Designing a minibinder against an HTH tetR-type domain-containing protein

The target is an HTH tetR-type domain-containing protein, or possibly one domain of it: MTATPFPVGEIVATRRPHRKDAARNYDALLAAAREAFAEHGSDASLEDIARRAGVGIGTLYRNFPTRRDLFESVYADEVNTLCRAAEEVADLQPWEALTAWLDRFSGYMVTKRAVREALNDESEIFQTCRDSMYAAGGPLLERAQRAGVARADMDFTDLLRMVAGITATAFDDDAQRDRVLAIALDGVRTGR

The starting binder, which is the first reference, is: NDIVKAIIALIKEIRPIDPELARYLLAILLEELENGDDDSEEMKELIQEAKEVLREFYEEDNQ

Folding the sequences together gives this model.
């Protein structure tokens, strides 16, 4: 019944302030940063992030003592949300649960690329985040395979590499990307 | 204000001794100044100075 806490959840809980007013500013800054990363990648302006969040730049610097702290916190928060999404889709039929989760995973890849570019090195949180994501999403594939709706001859790493590879490709537009992803997922699907 | 100038100067002296503490203290000072209600031209200049110094600390520490 109770899911085992993912290690990324501990990172998020440790970094997030406990007081309500501080937590509100922290959460607003994370949301603003994610938007700025989507628009500007690793070049996102700290002043713009503070403005989007409705706080002064001093508040941003106090919450995120280093640039690394900001980028790692946004990344960990995104991965934690992705891990929790596996629970949110648990009531869907096996194929629907898997594909809904993979759609969320595709969105997370945008943040992942921006953060890795910005940090310009390996961070210890990358391993923890990957392990958490695999623990959360792996059961979705296993469930679909047991139900006979996903092919049995692939593992979760194969699946994520396929989706990540497709989302990293430069497509003419989103419609082409979505079509290519749908074709690839059709190759995963069985028993229809 | 002379007190704010003195605090900034002290923070700059702390910087080579404990870079993280200096950055943190300056962030706290800047947050207090930005949330204050002193709209004088002198205070605006001090806020801008604090912003520039803090940005420099950040850039140095992210190299």
């Amino acid at each position: 019944m109770t899911a085992t806490p993912f290690p990324v959840g501990e990172i998020v809980a440790t970094r997030r302030p406990h007081r309500k007013d501080a937590a509100r500013n922290y959460d607003a800054l994370l949301a603003a940063a994610r938007e700025a990363f989507a628009e500007h990648g690793s070049d996102a302006s700290l002043e713009d992030i503070a403005r989007r969040a409705g706080v002064g730049i001093g508040t941003l610097y106090r919450n995120f003592p280093t640039r690394r702290d900001l980028f790692e916190s946004v990344y960990a928060d995104e991965v934690n949300t992705l891990c929790r999404a596996a629970e949110e889709v648990a009531d869907l039929q096996p194929w629907e649960a898997l594909t809904a989760w993979l759609d969320r995973f595709s969105g997370y890849m945008v943040t992942k690329r921006a953060v890795r570019e910005a940090l310009n090195d390996e961070s210890e949180i990358f391993q923890t985040c990957r392990d958490s994501m695999y623990a959360a999403g792996g059961p979705l594939l296993e469930r679909a395979q047991r139900a006979g709706v996903a092919r049995a001859d692939m593992d979760f790493t194969d699946l994520l590499r396929m989706v990540a590879g497709i989302t990293a490709t430069a497509f003419d537009d989103d419609a082409q990307r979505d079509r290519v992803l749908a074709i690839a997922l059709d190759g995963v699907r069985t028993g229809r | 204000n002379d007190i704010v100038k003195a605090i900034i100067a002290l923070i700059k002296e702390i910087r080579p001794i404990d870079p993280e503490l200096a950055r943190y203290l300056l962030a706290i000072l800047l947050e207090e100044l930005e949330n204050g209600d002193d709209d004088s031209e002198e205070m605006k200049e001090l806020i801008q100075e604090a912003k520039e110094v803090l940005r420099e600390f950040y850039e140095e520490d992210n190299q």

All structures and outcomes here are computed predictions, not experimental measurements.

Are the binder changes E31T, E34Y, L54F and N62Q together neutral for binding? No, they are predicted to be highly detrimental. In the reference, Glu31 hydrogen-bonds to target Thr59 and forms a salt bridge with target Arg62, while Glu34 bonds to the target backbone at Ile57 and Gly58. Leu54 rests on target Tyr61, and Asn62 bonds to the backbone of target Arg67. The candidate cannot be placed reliably on the target. Losing both carboxylates is a plausible cause, but no single change can be blamed.

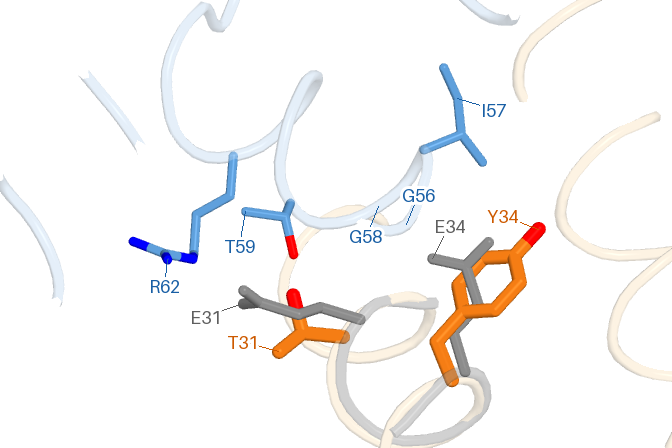
E34Y and E31T are laid onto the reference pose near target Gly56, Ile57, Gly58, Thr59 and Arg62, with old side chains gray, new ones orange and target residues blue. These views use one predicted model apiece and draw its polar contacts as dashes; the text follows the consensus of the predictions, so the two can differ.

Is the effect of Y58M on affinity positive, negative, or null? Strongly negative, in the prediction. Binder Tyr58, on helix 3, lies against target Leu46, Tyr61, Pro65, Thr66 and Arg67 and hydrogen-bonds to the target backbone at Phe64 and Thr66. With methionine, no dependable binding arrangement emerges, suggesting that a flexible chain cannot replace the broad ring.

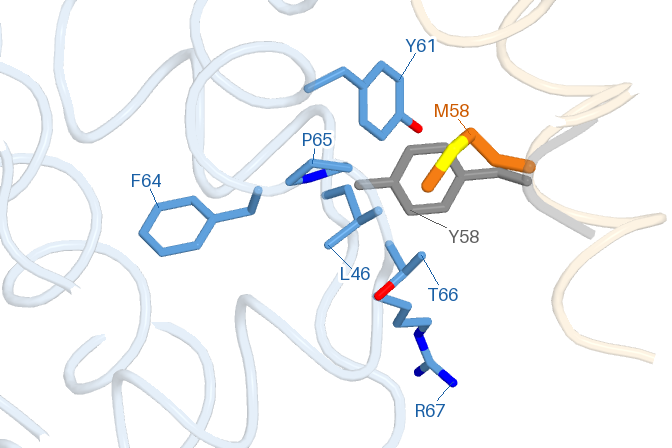
Y58M is shown with target Leu46, Tyr61 and Phe64 through Arg67.

Is N62D worth making? Not for binding; little difference is expected, and the reference stays. Binder residue 62 keeps touching target Arg67 and trades a hydrogen bond to its backbone for a salt bridge, apparently an even exchange.

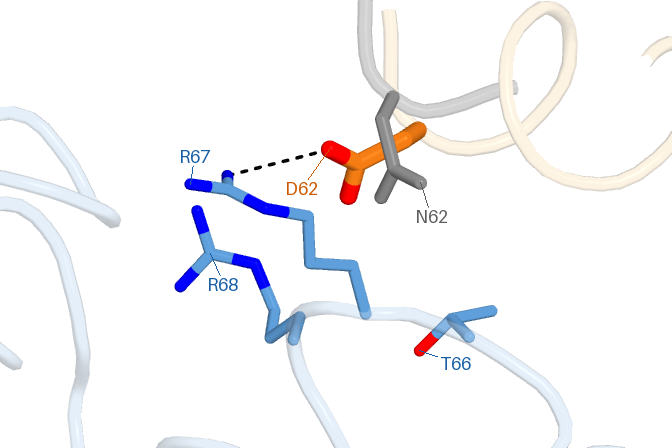
N62D is shown with target Thr66, Arg67 and Arg68.

Is pairing R23G with E34R neutral for binding? No, a large loss is predicted. In the reference, Arg23 bonds to the target backbone at Pro65, and Glu34 at Ile57 and Gly58. The candidate has no trustworthy placement. Glycine has no side chain to offer, and arginine is unsuited to accepting bonds from backbone amides, so either change could be responsible.

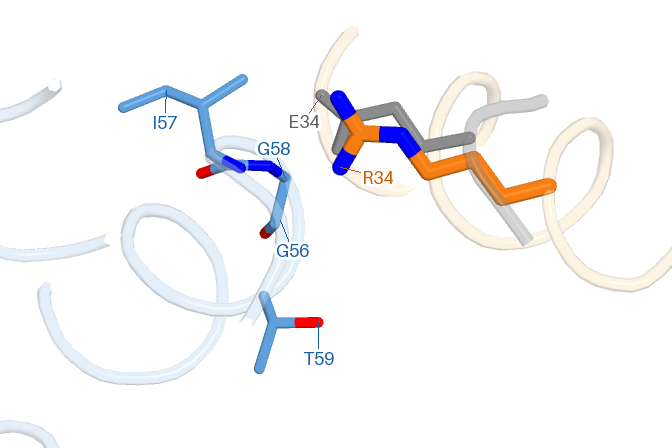
E34R is shown with target Gly56 through Thr59.

Does Y58F have a positive, negative, or null effect on affinity? Positive, as modelled, and this candidate becomes the reference. Without the hydroxyl, the binder loses its bonds to target Phe64 and Thr66, but the ring now reaches target Leu70 and its backbone bonds to that of target Arg67. Binder Glu59 gains a salt bridge with the same arginine, while binder Asn62 loses its bond there. A nonpolar ring may settle better beside the target's leucines.

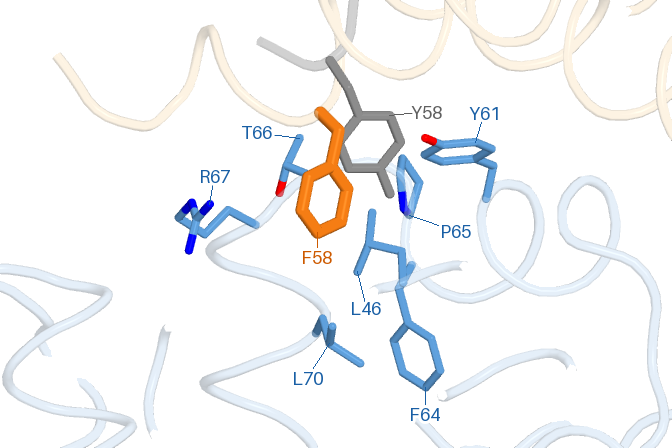
Y58F is shown with target Leu46, Tyr61, Phe64 through Arg67, and Leu70.

Are R15Y and E20R worth making together? Probably, yes. A gain in binding is predicted, and both join the reference. Neither position holds a lasting contact with the target before or after. Target Thr66 gains contact with binder Arg23 and loses it with binder Asp61, but the contacts do not explain the improvement.

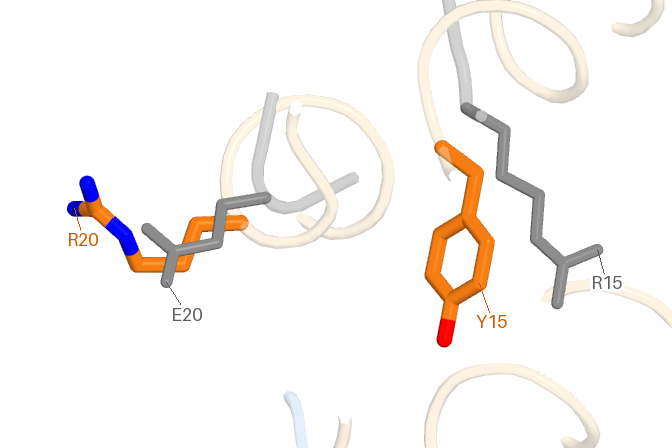
R15Y and E20R are shown, with no target residue close enough to draw.

Is D61M a neutral change as far as binding goes? No, it is predicted to be detrimental. Asp61, in the binder's tail, forms a salt bridge with target Arg68. Uncharged methionine finds no steady partner, so the lost charge pair probably accounts for the decline.

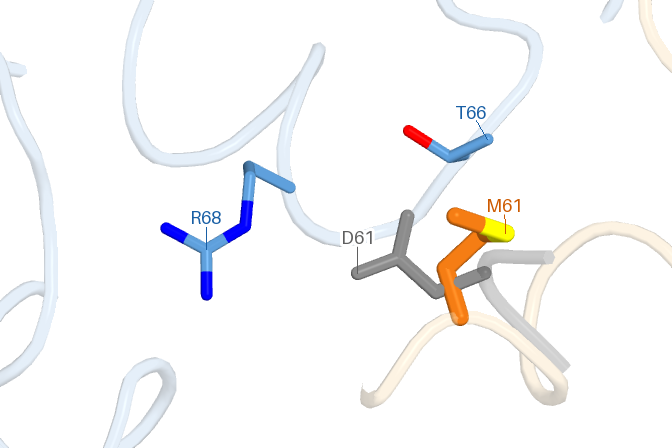
D61M is shown with target Thr66 and Arg68.

Is the effect of E34S on affinity positive, negative, or null? The computed effect is negative. Glu34, on binder helix 2, touches target Gly56 and accepts hydrogen bonds from the target backbone at Ile57 and Gly58. Serine keeps none of these contacts, probably because it is too short to reach.

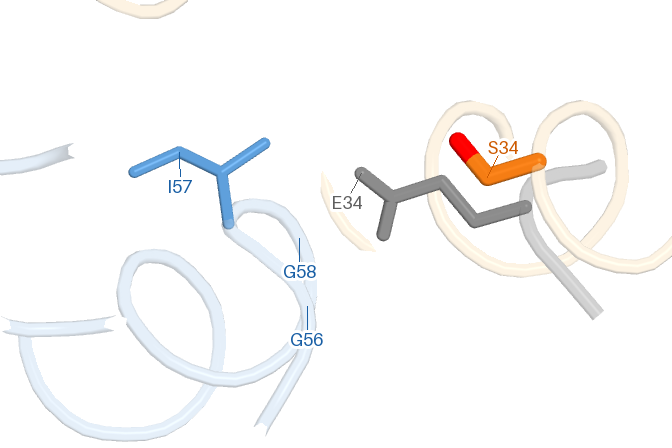
E34S is shown with target Gly56, Ile57 and Gly58.

Is it worth combining I28V and F58W? Probably not; binding is predicted to fall. Binder residue 28 only grazes target Arg62 either way. Tryptophan keeps the neighbors of phenylalanine but bonds to the backbone of target Phe64 instead of Arg67. Binder Glu59 loses its salt bridge, and binder Arg23 loses contact with target Pro65 and Thr66. The larger ring may disturb the fit, although it is not tested alone.

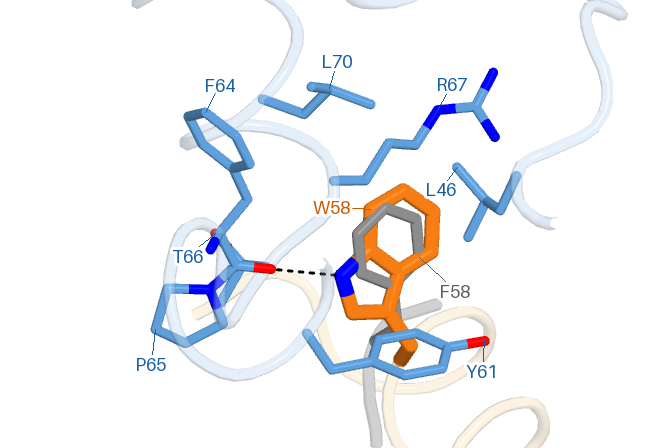
F58W is shown with target Leu46, Tyr61, Phe64 through Arg67, and Leu70.

Is R55A neutral for binding? No, it is predicted to be beneficial, and it is carried forward. Binder Arg55 gives up a salt bridge with target Glu47, and alanine just brushes target Tyr61. Meanwhile, binder Gln63 gains a hydrogen bond to target Thr66. A small side chain may let helix 3 and the tail sit more comfortably.

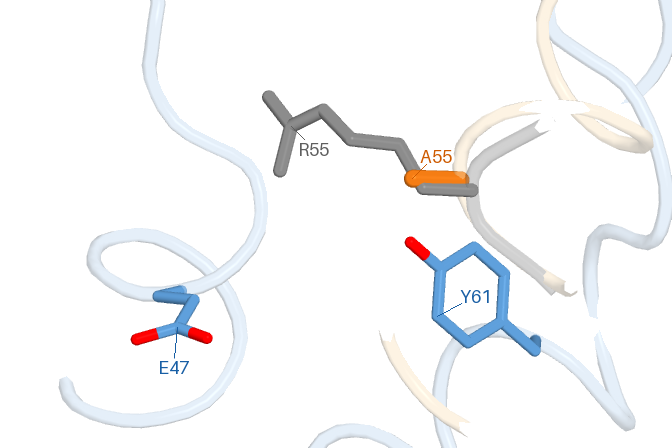
R55A is shown with target Glu47 and Tyr61.

Is the joint effect of L30Y and Q63R positive, negative, or null? Negative, with a steep drop in predicted affinity. Binder residue 30 still meets target Gly58 and adds target Ile57, but binder Glu31, Glu34 and Lys51 lose contacts in that area. Binder residue 63 gives up hydrogen bonds to target Thr66 and Asp69 and brings positive charge near target Arg68. Crowding and repulsion may both contribute.

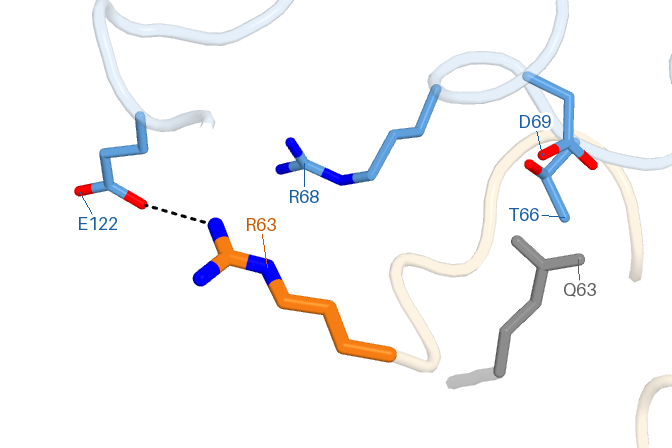
Q63R is shown with target Thr66, Arg68, Asp69 and Glu122.

Are I28T, I47K, E52D and L54A worth making as a set? Probably, yes. Stronger binding is predicted, and the set enters the reference. Binder Thr28 hydrogen-bonds to target Arg62, which isoleucine only skimmed. Binder residue 54 still touches target Tyr61, while binder residues 47 and 52 make no steady target contact in either form. Binder Leu30 now also meets target Tyr61, and binder Arg23 bonds to the backbone of target Pro65. The new hydroxyl and smaller side chain may allow a closer fit, but the credit belongs to the whole set.

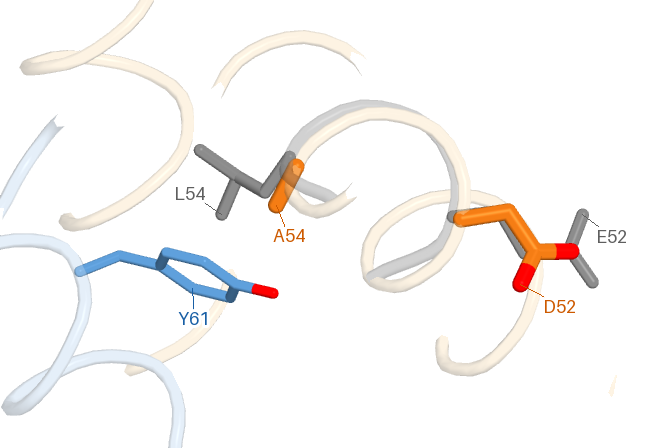
L54A and E52D are shown with target Tyr61.

Is A55V neutral as far as binding goes? No, it is predicted to be very harmful. The light contact of binder residue 55 shifts from target Tyr61 to Leu46. On helix 2, binder Arg23 and Glu31 lose their bonds to target Pro65 and Thr59, respectively. Branched valine may alter how the whole binder sits.

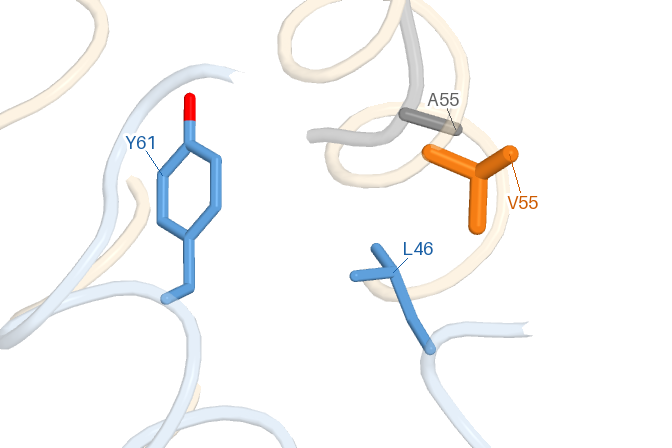
A55V is shown with target Leu46 and Tyr61.

Does R23F have a positive, negative, or null effect on affinity? The modelled effect is sharply negative. Phenylalanine lies against target Tyr61 and Pro65 but cannot donate arginine's hydrogen bond to the Pro65 backbone, and it loses target Thr66. The salt bridge from binder Lys51 to target Glu47 also goes, as does the backbone bond from binder Phe58 to target Arg67. Arginine seems to help align the interface.

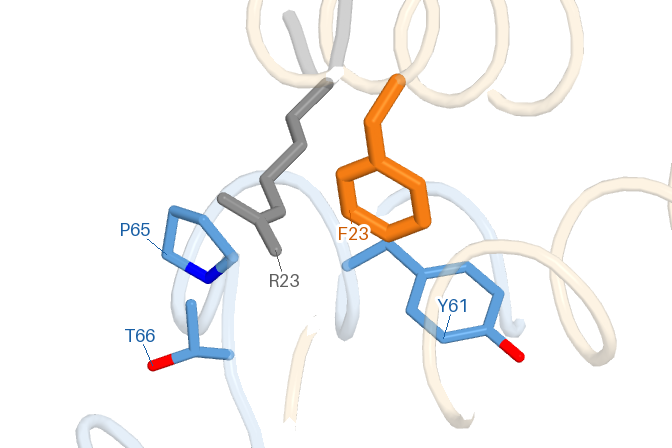
R23F is shown with target Tyr61, Pro65 and Thr66.

Is Y24G with D61M worthwhile? Probably not; predicted binding falls a long way. The binder loses Tyr24's faint contact with target Arg62 and Asp61's salt bridge with target Arg68, along with hydrogen bonds to target Pro65 and Thr59. D61M is unfavorable alone in an earlier reference, and glycine may add to the harm by loosening helix 2.

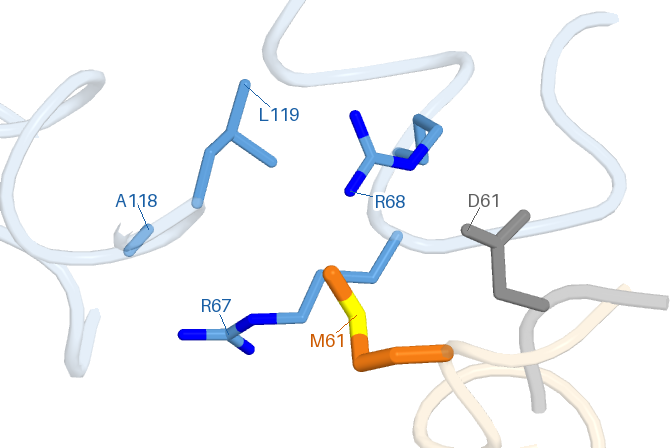
D61M is shown with target Arg67, Arg68, Ala118 and Leu119.

Is F58Y a neutral change for binding? No, it is expected to be highly detrimental. Tyrosine regains its bonds to the target backbone at Phe64 and Thr66 but loses target Leu70 and the backbone bond to target Arg67. Binder Arg23 also loses its hydrogen bond, and binder Lys51 its salt bridge. Satisfying the hydroxyl appears to cost more than it returns.

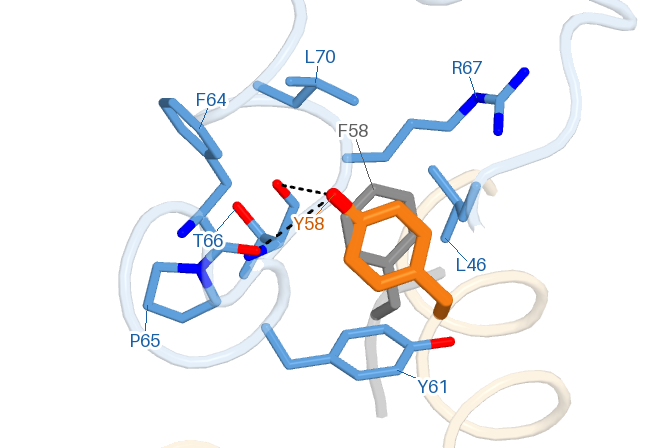
F58Y is shown with target Leu46, Tyr61, Phe64 through Arg67, and Leu70.

The best design carries R15Y, E20R, I28T, I47K, E52D, L54A, R55A and Y58F. Its interface is confidently modelled, and it is predicted to bind far better than the start: NDIVKAIIALIKEIYPIDPRLARYLLATLLEELENGDDDSEEMKELKQEAKDVAAEFFEEDNQ

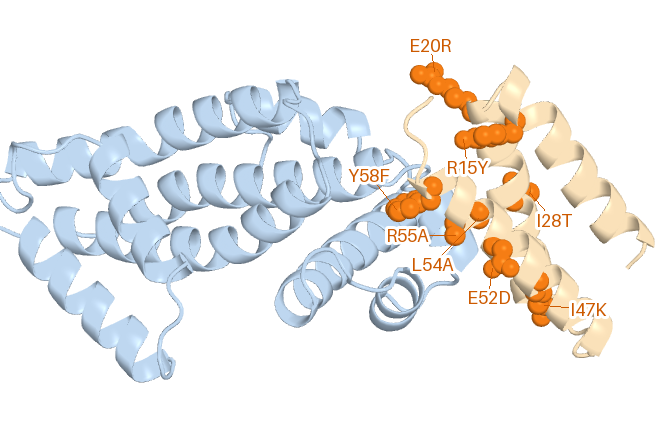
The final complex shows the target in pale blue and the binder in pale orange, with side chains that differ from the start as orange spheres.

On binder helix 2, the predictions favor polar side chains that reach their partners: Arg23 for the backbone of target Pro65, Glu31 for target Thr59 and Arg62, and Glu34 for the backbone of target Ile57 and Gly58. Binder Thr28 also bonds to target Arg62, while binder Ala27 and Leu30 supply nonpolar contact with target Tyr61.

On helix 3, they favor phenylalanine at 58, against target Leu46, Tyr61 and Leu70, with small alanines at 54 and 55. Around this core, binder Lys51, Glu59 and Asp61 pair with target Glu47, Arg67 and Arg68, respectively, and neutral binder Gln63 bonds to target Thr66 and Asp69. Binder positions 28, 30, 31, 54 and 63 change only in combinations, and 27, 51 and 59 never change, so those preferences are less certain.

The predictions argue against tyrosine, methionine and probably tryptophan at binder position 58, valine or arginine at 55, phenylalanine at 23, and removing the carboxylate at 34 or 61. Positive charge near target Arg68 is probably also best avoided.